The target was a bacterial cytidine deaminase.

Target sequence: MKLFTEQELVLSSQAVLSHSYSPYSKFKVGAALETSRFIYVGTNIENRSYGLTVCAERVAVFSAVANRDRTFRRLALSSNTKDFITPCGACLQVLSEFCDDLPILLVNCDGKVKKTSLKKLYPSPFVLKK

Starting nanobody, numbered sequentially along the chain: QVQLVESGGGSVQAGGSLRLSCAASGKTENIAYYGWFRQAPGKEREGVAALFVLNGDAYYADSVKGRFTVSLDNAKNTVYLQMNSLKPEDTALYYCAATRVVFGGGLDRELYSYWGQGTQVTVSA

Computed backbone of the complex, before any changes:
């Protein structure tokens, strides 16, 4: 049973874009992570040492986990460009820690939505063998 | 989804008090924040007060701090805004709002998904 609408999740990811800290690239990303309880949001947080930049989807995941909410249902990613931006490999690995699959809505600056999933983007995540 | 119906608006003399009510219905169990916003003619809609449902923390705009109180009656699914020591500059259309989004402060209108129709508050000098 869905607790939230797709539109609610998409709009939340767009609304948070203005919170992005992206002074170097001017590239803004907003993430909205639906759990069984709430929606958690995140934006990219750039650092002048580029390897220390944290992506929007990881910020949203960290917020949810810090609130002891680990039951993920859907992720929406918005950007300020016309491209449909997918999570990078590091972010896909982080998401795979908490779920086997996850529907992902990619949203461009015109509000168009492309649907994919964690499994489609990252079919063979790193796992620890017993 | 979530429906919000405000009531309790009206006209009052400066220094007076009003209590706004917002009846929430629908799927309310996953609301993170209830908020009150207001819009005066020619101005943008601004956050007034917000309540984080899980722990009852309340957030207020500086212009109303100490005069306004937001509260929630869980049994009635009703959010209140008690407005004391009213000033003419408090005159506005007041909106109840709700969101399922967890964020800091509660007063960012862009993160609210559900809105009432508004109730008018008019404060005479």
């Amino acid at each position: 049973m869905k607790l939230f609408t797709e539109q609610e999740l998409v709009l939340s990811s767009q609304a948070v874009l203005s919170h992005s800290y992206s002074p170097y690239s001017k590239f803004k990303v907003g993430a909205a992570l639906e759990t069984s309880r709430f929606i958690y949001v995140g934006t990219n947080i750039e650092n002048r040492s580029y390897g220390l930049t944290v992506c929007a989807e990881r910020v949203a995941v960290f917020s949810a986990v810090a609130n002891r909410d680990r039951t993920f249902r859907r992720l929406a990613l918005s950007s300020n460009t016309k491209d449909f931006i997918t999570p990078c490999g590091a972010c896909l690995q982080v998401l795979s820690e908490f779920c086997d699959d996850l529907p992902i809505l990619l949203v461009n600056c015109d509000g168009k939505v492309k649907k994919t999933s964690l499994k489609k983007l990252y079919p063979s995540p790193f796992v620890l063998k017993k | 989804q979530v429906q919000l119906v405000e009531s309790g608006g009206g006209s009052v003399q400066a220094g007076g008090s009003l209590r706004l009510s917002c009846a929430a219905s629908g799927k309310t169990e996953n609301i993170a924040y209830y908020g009150w916003f207001r819009q005066a003619p020619g101005k943008e809609r601004e956050g007034v007060a917000a309540l984080f449902v899980l722990n009852g923390d309340a957030y207020y705009a500086d212009s109303v701090k100490g005069r306004f109180t937001v509260s929630l009656d869980n049994a009635k699914n009703t959010v209140y805004l008690q407005m004391n020591s009213l000033k003419p500059e408090d005159t506005a259309l007041y909106y109840c709002a709700a969101t399922r989004v967890v964020f800091g402060g509660g007063l960012d209108r862009e993160l609210y998904s559900y809105w009432g129709q508004g109730t008018q508050v008019t404060v005479s000098a």

All structures and binding effects described here were predicted by computation, and none was measured.

It was through Asn30→Phe + Asp108→Glu + Ser113→Gly that the binder was first modified, and its predicted affinity fell. In CDR1, Asn30 had rested against target Phe4 and Arg37 and hydrogen bonded to the Arg37 backbone. Phenylalanine reached target Leu3 and Arg37 but could not make that bond. In CDR3, Glu108 gained contact with target His19, while Gly113 gave up contact with target Glu8. The lost hydrogen bond was one plausible cost among several.

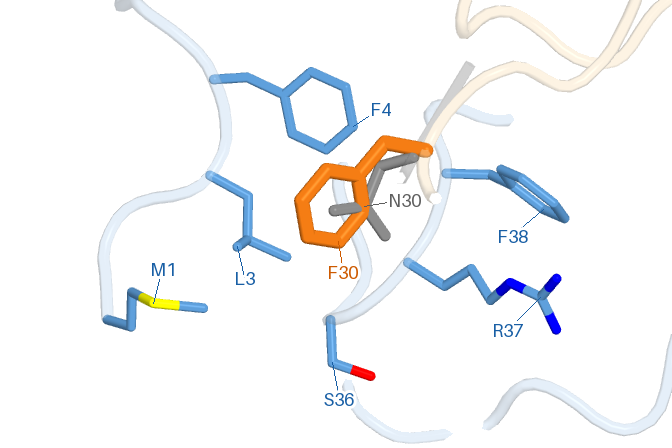
Asn30→Phe beside target Leu3, Phe4 and Arg37, with the old side chain gray, the new one orange and target residues blue. In every panel, a dashed line is a polar contact in that particular model; a bond that most other predictions lack is treated as absent in the text.

Next came Glu29→Ile + Ala32→Ile + Arg100→His, which was predicted to hurt binding severely. Position 29 made no steady contact in either form, and position 32 still lay against target Phe38. In CDR3, His100 kept the arginine's contact with target Phe4 and its backbone hydrogen bond to target Ile39, but lost the salt bridge to Glu8. This variant alone could not show which mutation was responsible.

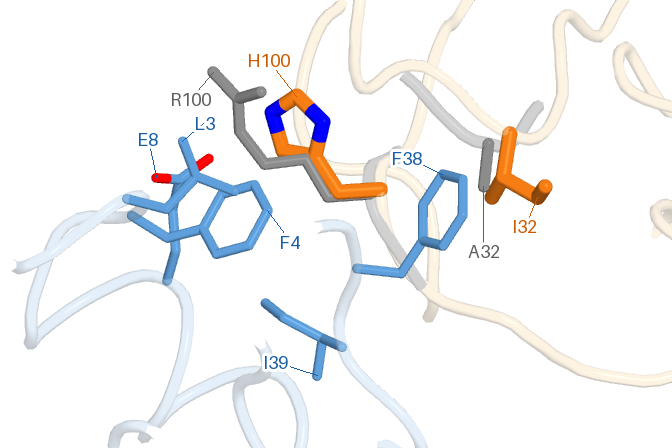
Arg100→His and Ala32→Ile near target Phe4, Glu8, Phe38 and Ile39.

After Asn30→Ser + Ile31→Leu + Val101→Thr, the modelled interface was plausibly less stable. Ser30 touched target Leu3 and Phe4 but, being shorter than asparagine, perhaps could not reach the Arg37 backbone. Position 31 remained peripheral. Thr101 kept the valine's contacts with target Ile39 and Val41 and added a hydrogen bond to Ser12. Any benefit from that bond was apparently outweighed.

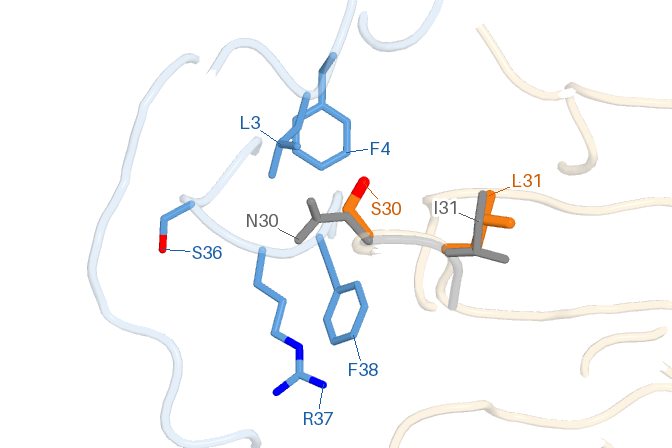
Asn30→Ser and Ile31→Leu near target Phe4, Arg37 and Phe38.

When Ala32→Asp + Leu54→Phe + Arg100→Leu went into the binder, predicted affinity fell sharply. The complex could not be modelled reliably, so the new contacts were unknown. Ala32 and the CDR2 residue Leu54 had both leaned on target Phe38. A carboxylate beside that ring may have been unfavorable, and Leu100 had no charge to pair with target Glu8.

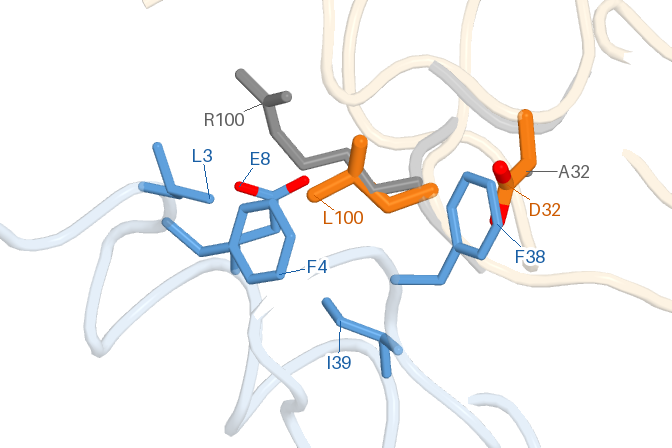
Arg100→Leu and Ala32→Asp laid onto the baseline's pose, near target Phe4, Glu8 and Phe38.

Once Ile31→Asn was in the sequence, computed affinity was essentially unchanged. Both side chains only grazed target Phe38, which probably explained why a polar residue could replace a hydrophobic one here.

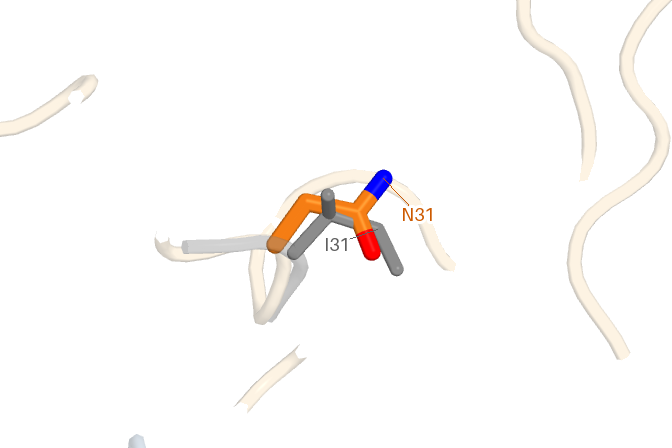
Ile31→Asn, with no target residue close enough to be drawn.

Modeling suggested that, upon Leu111→Arg + Ser113→Asp + Tyr114→His, the binder lost affinity. These CDR3 positions faced a target helix. Arg111 kept the leucine's contact with target Ala15 and added hydrogen bonds to the Ala15 backbone and to His19. However, Asp113 set a negative charge beside target Glu8, and His114 lost the tyrosine's hydrogen bond and packing with that glutamate. The damage around Glu8 plausibly exceeded the gains farther along the helix.

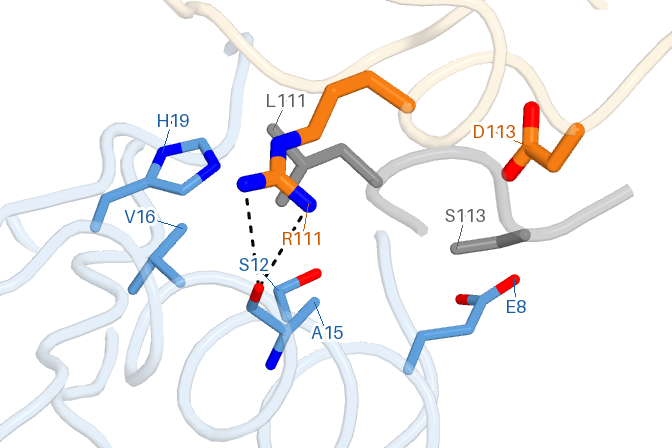
Leu111→Arg and Ser113→Asp near target Glu8, Ala15 and His19.

The binder was then modified through Arg100→His alone, and its predicted affinity rose. Histidine preserved the contact with target Phe4 and the backbone bond to Ile39, and binder Asn30 gained contact with target Leu3. Yet the salt bridge to target Glu8 vanished, as did the packing of binder Tyr114 against it, so the contacts did not readily explain the gain. The result suggested that Glu29→Ile, Ala32→Ile or their combination with histidine had caused the earlier severe loss. This variant became the baseline.

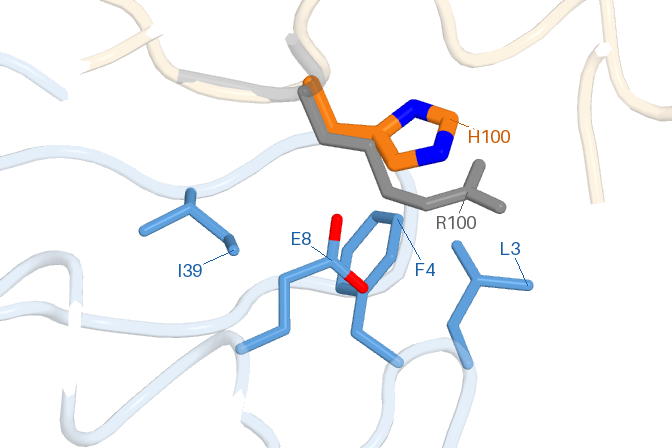
Arg100→His near target Leu3, Phe4, Glu8 and Ile39.

The next mutation, Gly104→Asp, was predicted to leave binding much as it was. This CDR3 position had no lasting contact with the target before or after, so the added charge presumably had little to attract or repel. The mutation was not retained.

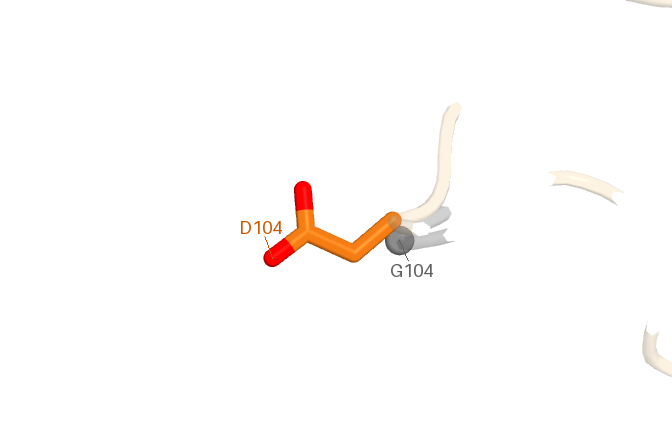
Gly104→Asp, with no target residue near enough to be shown.

With Val53→Thr + His100→Arg + Leu111→Phe, the modelled interface was plausibly as stable as before. Thr53, in CDR2, merely brushed target Phe38. Arg100 restored the salt bridge to target Glu8, and Phe111 spread across target Ala15, Val16 and His19, where leucine had reached only Ala15. The broader contact may have offset the loss of the previously favorable histidine. The baseline stayed unchanged.

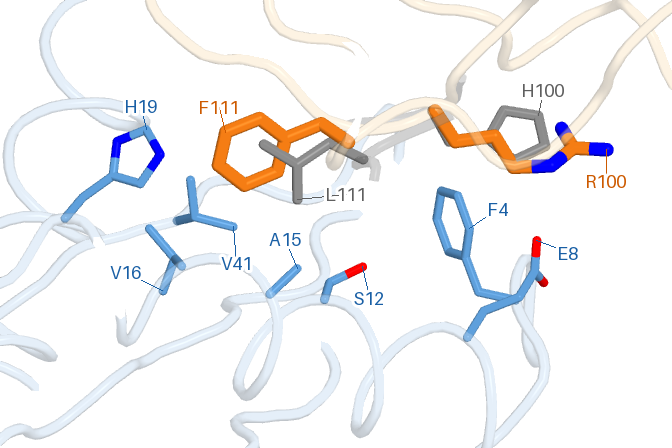
His100→Arg and Leu111→Phe near target Glu8, Ala15, Val16 and His19.

Putting His100→Arg + Val101→Thr + Leu111→Phe into the binder raised its predicted affinity. Arg100 again paired with target Glu8. Thr101 hydrogen bonded to target Ser12 and stayed against Ile39, while Phe111 covered Ala15, Val16 and His19 and took over the contact with Val41. Binder Tyr114 regained its packing on target Glu8, and binder Asp108 hydrogen bonded to target His19.

Threonine has nearly the shape of valine but carries a hydroxyl, which suited a site bordered by both serine and isoleucine. Comparison with the preceding variant pointed to Thr101 as useful alongside Phe111, although the two variants also differed at position 53. This design became the baseline.

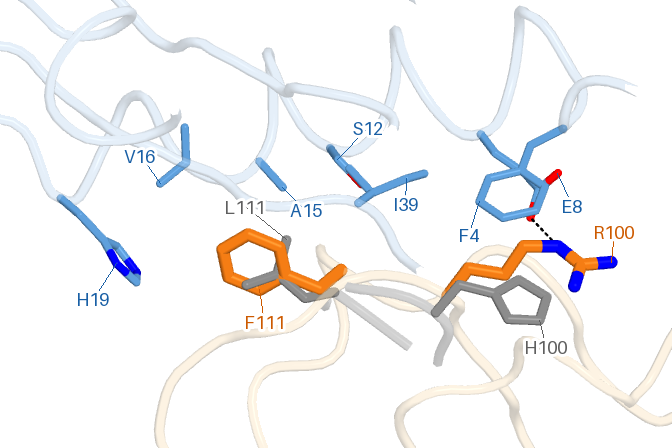
His100→Arg and Leu111→Phe near target Phe4, Glu8, Ser12, Ala15 and His19.

Once Lys27→Ile + Arg100→Ser + Thr101→Val were in the sequence, computed affinity was much lower. Ile27 lost the lysine's faint contact with target Lys2 and Leu3. Ser100 kept the backbone bond to target Ile39 but not the salt bridge, and Val101 could not hydrogen bond to target Ser12. Binder Glu29 also came close to target Glu8, a like charge, and binder Asp108 lost its bond to target His19. These polar changes may have compounded one another.

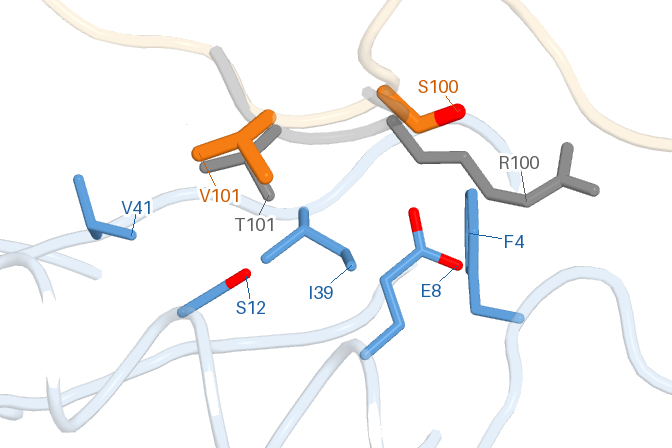
Arg100→Ser and Thr101→Val near target Glu8, Ser12, Ile39 and Val41.

Modeling suggested that, upon Asn30→Gly, the binder lost affinity. Glycine only skimmed target Phe4, Arg37 and Phe38, and the hydrogen bond to the Arg37 backbone disappeared. Farther away, binder Asp108 lost its bond to target His19, and binder Phe111 its contact with target Val41. This single mutation isolated the value of Asn30, which seemed to help seat the whole binder.

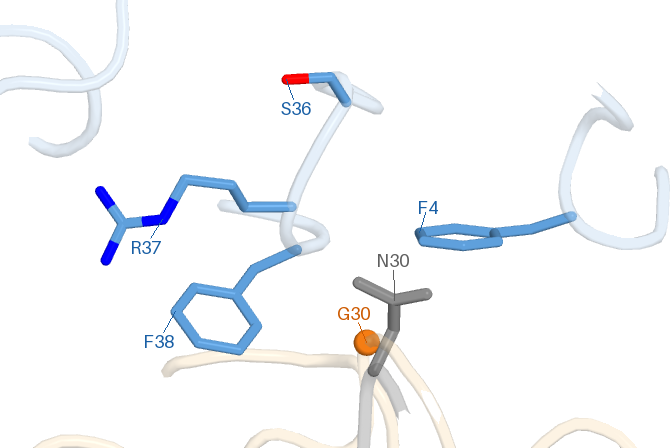
Asn30→Gly near target Phe4, Ser36, Arg37 and Phe38.

It was through Asn30→Val + Arg100→Tyr + Phe111→Glu that the baseline was next modified, and predicted affinity dropped steeply. Val30 touched target Leu3 and Phe4 but made no bond to Arg37. Tyr100 lay against target Phe4, Glu8 and Ile39 without a salt bridge, and binder Thr101 lost its bond to target Ser12. Glu111 retained only a glancing contact with target His19, probably because a carboxylate was ill suited to the largely nonpolar patch that phenylalanine had covered.

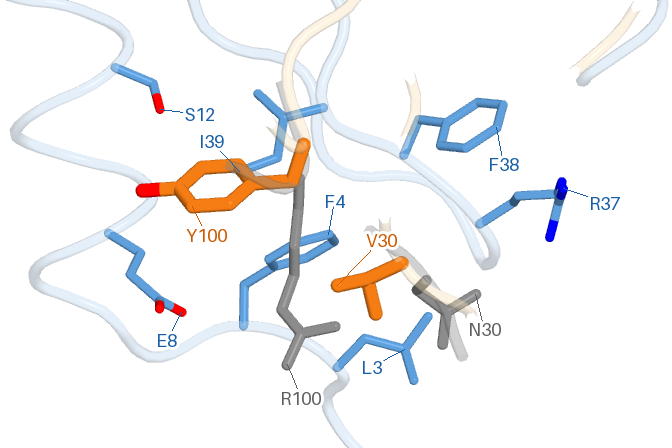
Arg100→Tyr and Asn30→Val near target Phe4, Glu8, Arg37 and Ile39.

Another variant carried Leu54→Phe + Ser113→Phe + Tyr114→Gly, which was predicted to hurt binding. Position 54 traded target Phe38 for Arg37, and Phe113 settled against target Leu11, which serine had hardly reached. Gly114 lost both the hydrogen bond and the packing with target Glu8. The new hydrophobic contact apparently did not make up for the losses.

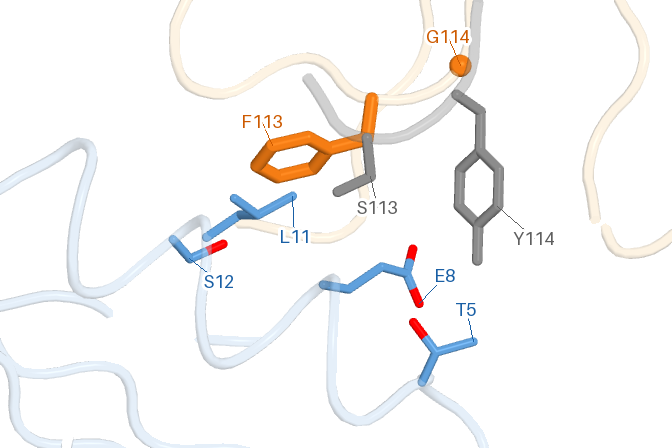
Ser113→Phe and Tyr114→Gly near target Thr5, Glu8, Leu11 and Ser12.

After Ala32→Ile + Arg100→Asn + Tyr112→Leu, the modelled interface was plausibly far less stable. No dependable binding geometry emerged, so any explanation was tentative. Asn100 could not form the salt bridge to target Glu8, whereas Tyr112 had made only slight contact with target Leu11. Ile32 had now appeared in two large losses, hinting at limited room beside target Phe38.

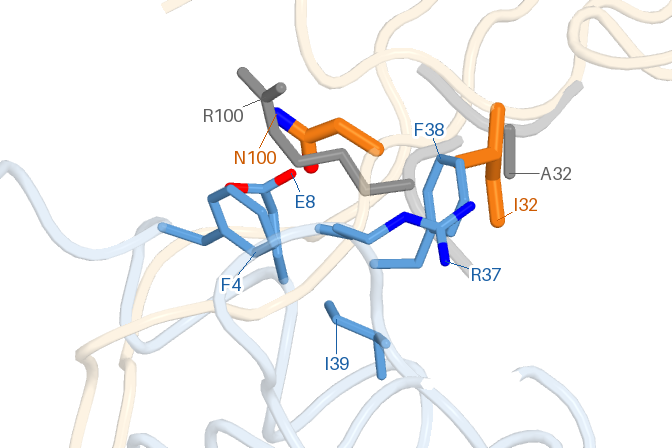
Arg100→Asn and Ala32→Ile laid onto the baseline's pose, near target Glu8, Phe38 and Ile39.

When Glu110→Leu + Phe111→Tyr + Tyr114→Arg went into the binder, predicted affinity fell markedly. Position 110 was marginal in both forms. Tyr111 hydrogen bonded to target His19 but lost Val41, and binder Asp108 lost its own bond to that histidine. Despite its complementary charge, Arg114 scarcely reached target Glu8, which gained a hydrogen bond from binder Ser113. Removing Tyr114 was a plausible cost, though the size of the loss was not fully explained.

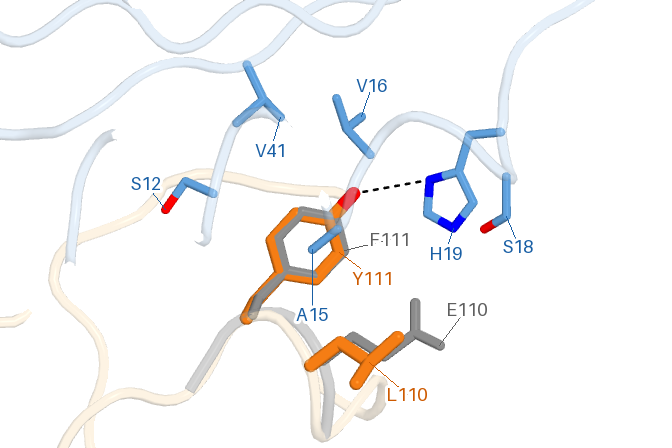
Phe111→Tyr and Glu110→Leu near target Ala15, Val16, His19 and Val41.

The best design overall differed from the start only by Val101→Thr + Leu111→Phe, position 100 having returned to arginine. It was predicted to bind far better than the starting nanobody, with moderate confidence in the modelled interface.

Final sequence: QVQLVESGGGSVQAGGSLRLSCAASGKTENIAYYGWFRQAPGKEREGVAALFVLNGDAYYADSVKGRFTVSLDNAKNTVYLQMNSLKPEDTALYYCAATRTVFGGGLDREFYSYWGQGTQVTVSA

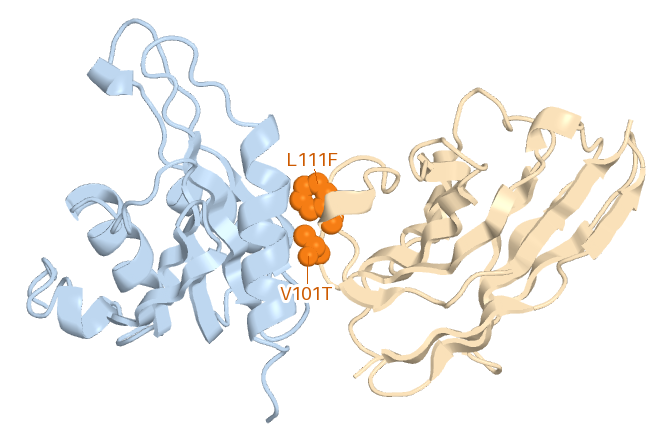
The whole final complex, with the target pale blue, the binder pale orange and the side chains that differ from the start as orange spheres.

The predictions favored a binder whose CDR3 paired with the target's strand, through backbone hydrogen bonds from positions 100 and 102 to Ile39, while covering the neighboring helix. Position 100 suited arginine, which paired with target Glu8, or histidine, which did better in the starting background, so the salt bridge was not essential. The best combination placed a small hydroxyl-bearing threonine at 101 against target Ser12, and an aromatic phenylalanine at 111 over target Ala15, Val16, His19 and Val41. Binder Tyr114 and Asp108 supplied hydrogen bonds to target Glu8 and His19, respectively. On the target's loops, the predictions favored Asn30 for its bond to the Arg37 backbone, with binder Ala32, Leu54 and Val102 as nonpolar partners for target Phe38. Binder positions 31 and 104 tolerated the polar replacements tried.

The clearest change to avoid was loss of Asn30. On the weaker evidence of combined mutations, the predictions also disfavored replacing Tyr114, adding bulk or charge at 32, placing an acid at 111 or near target Glu8, and putting leucine, serine, tyrosine or asparagine at 100.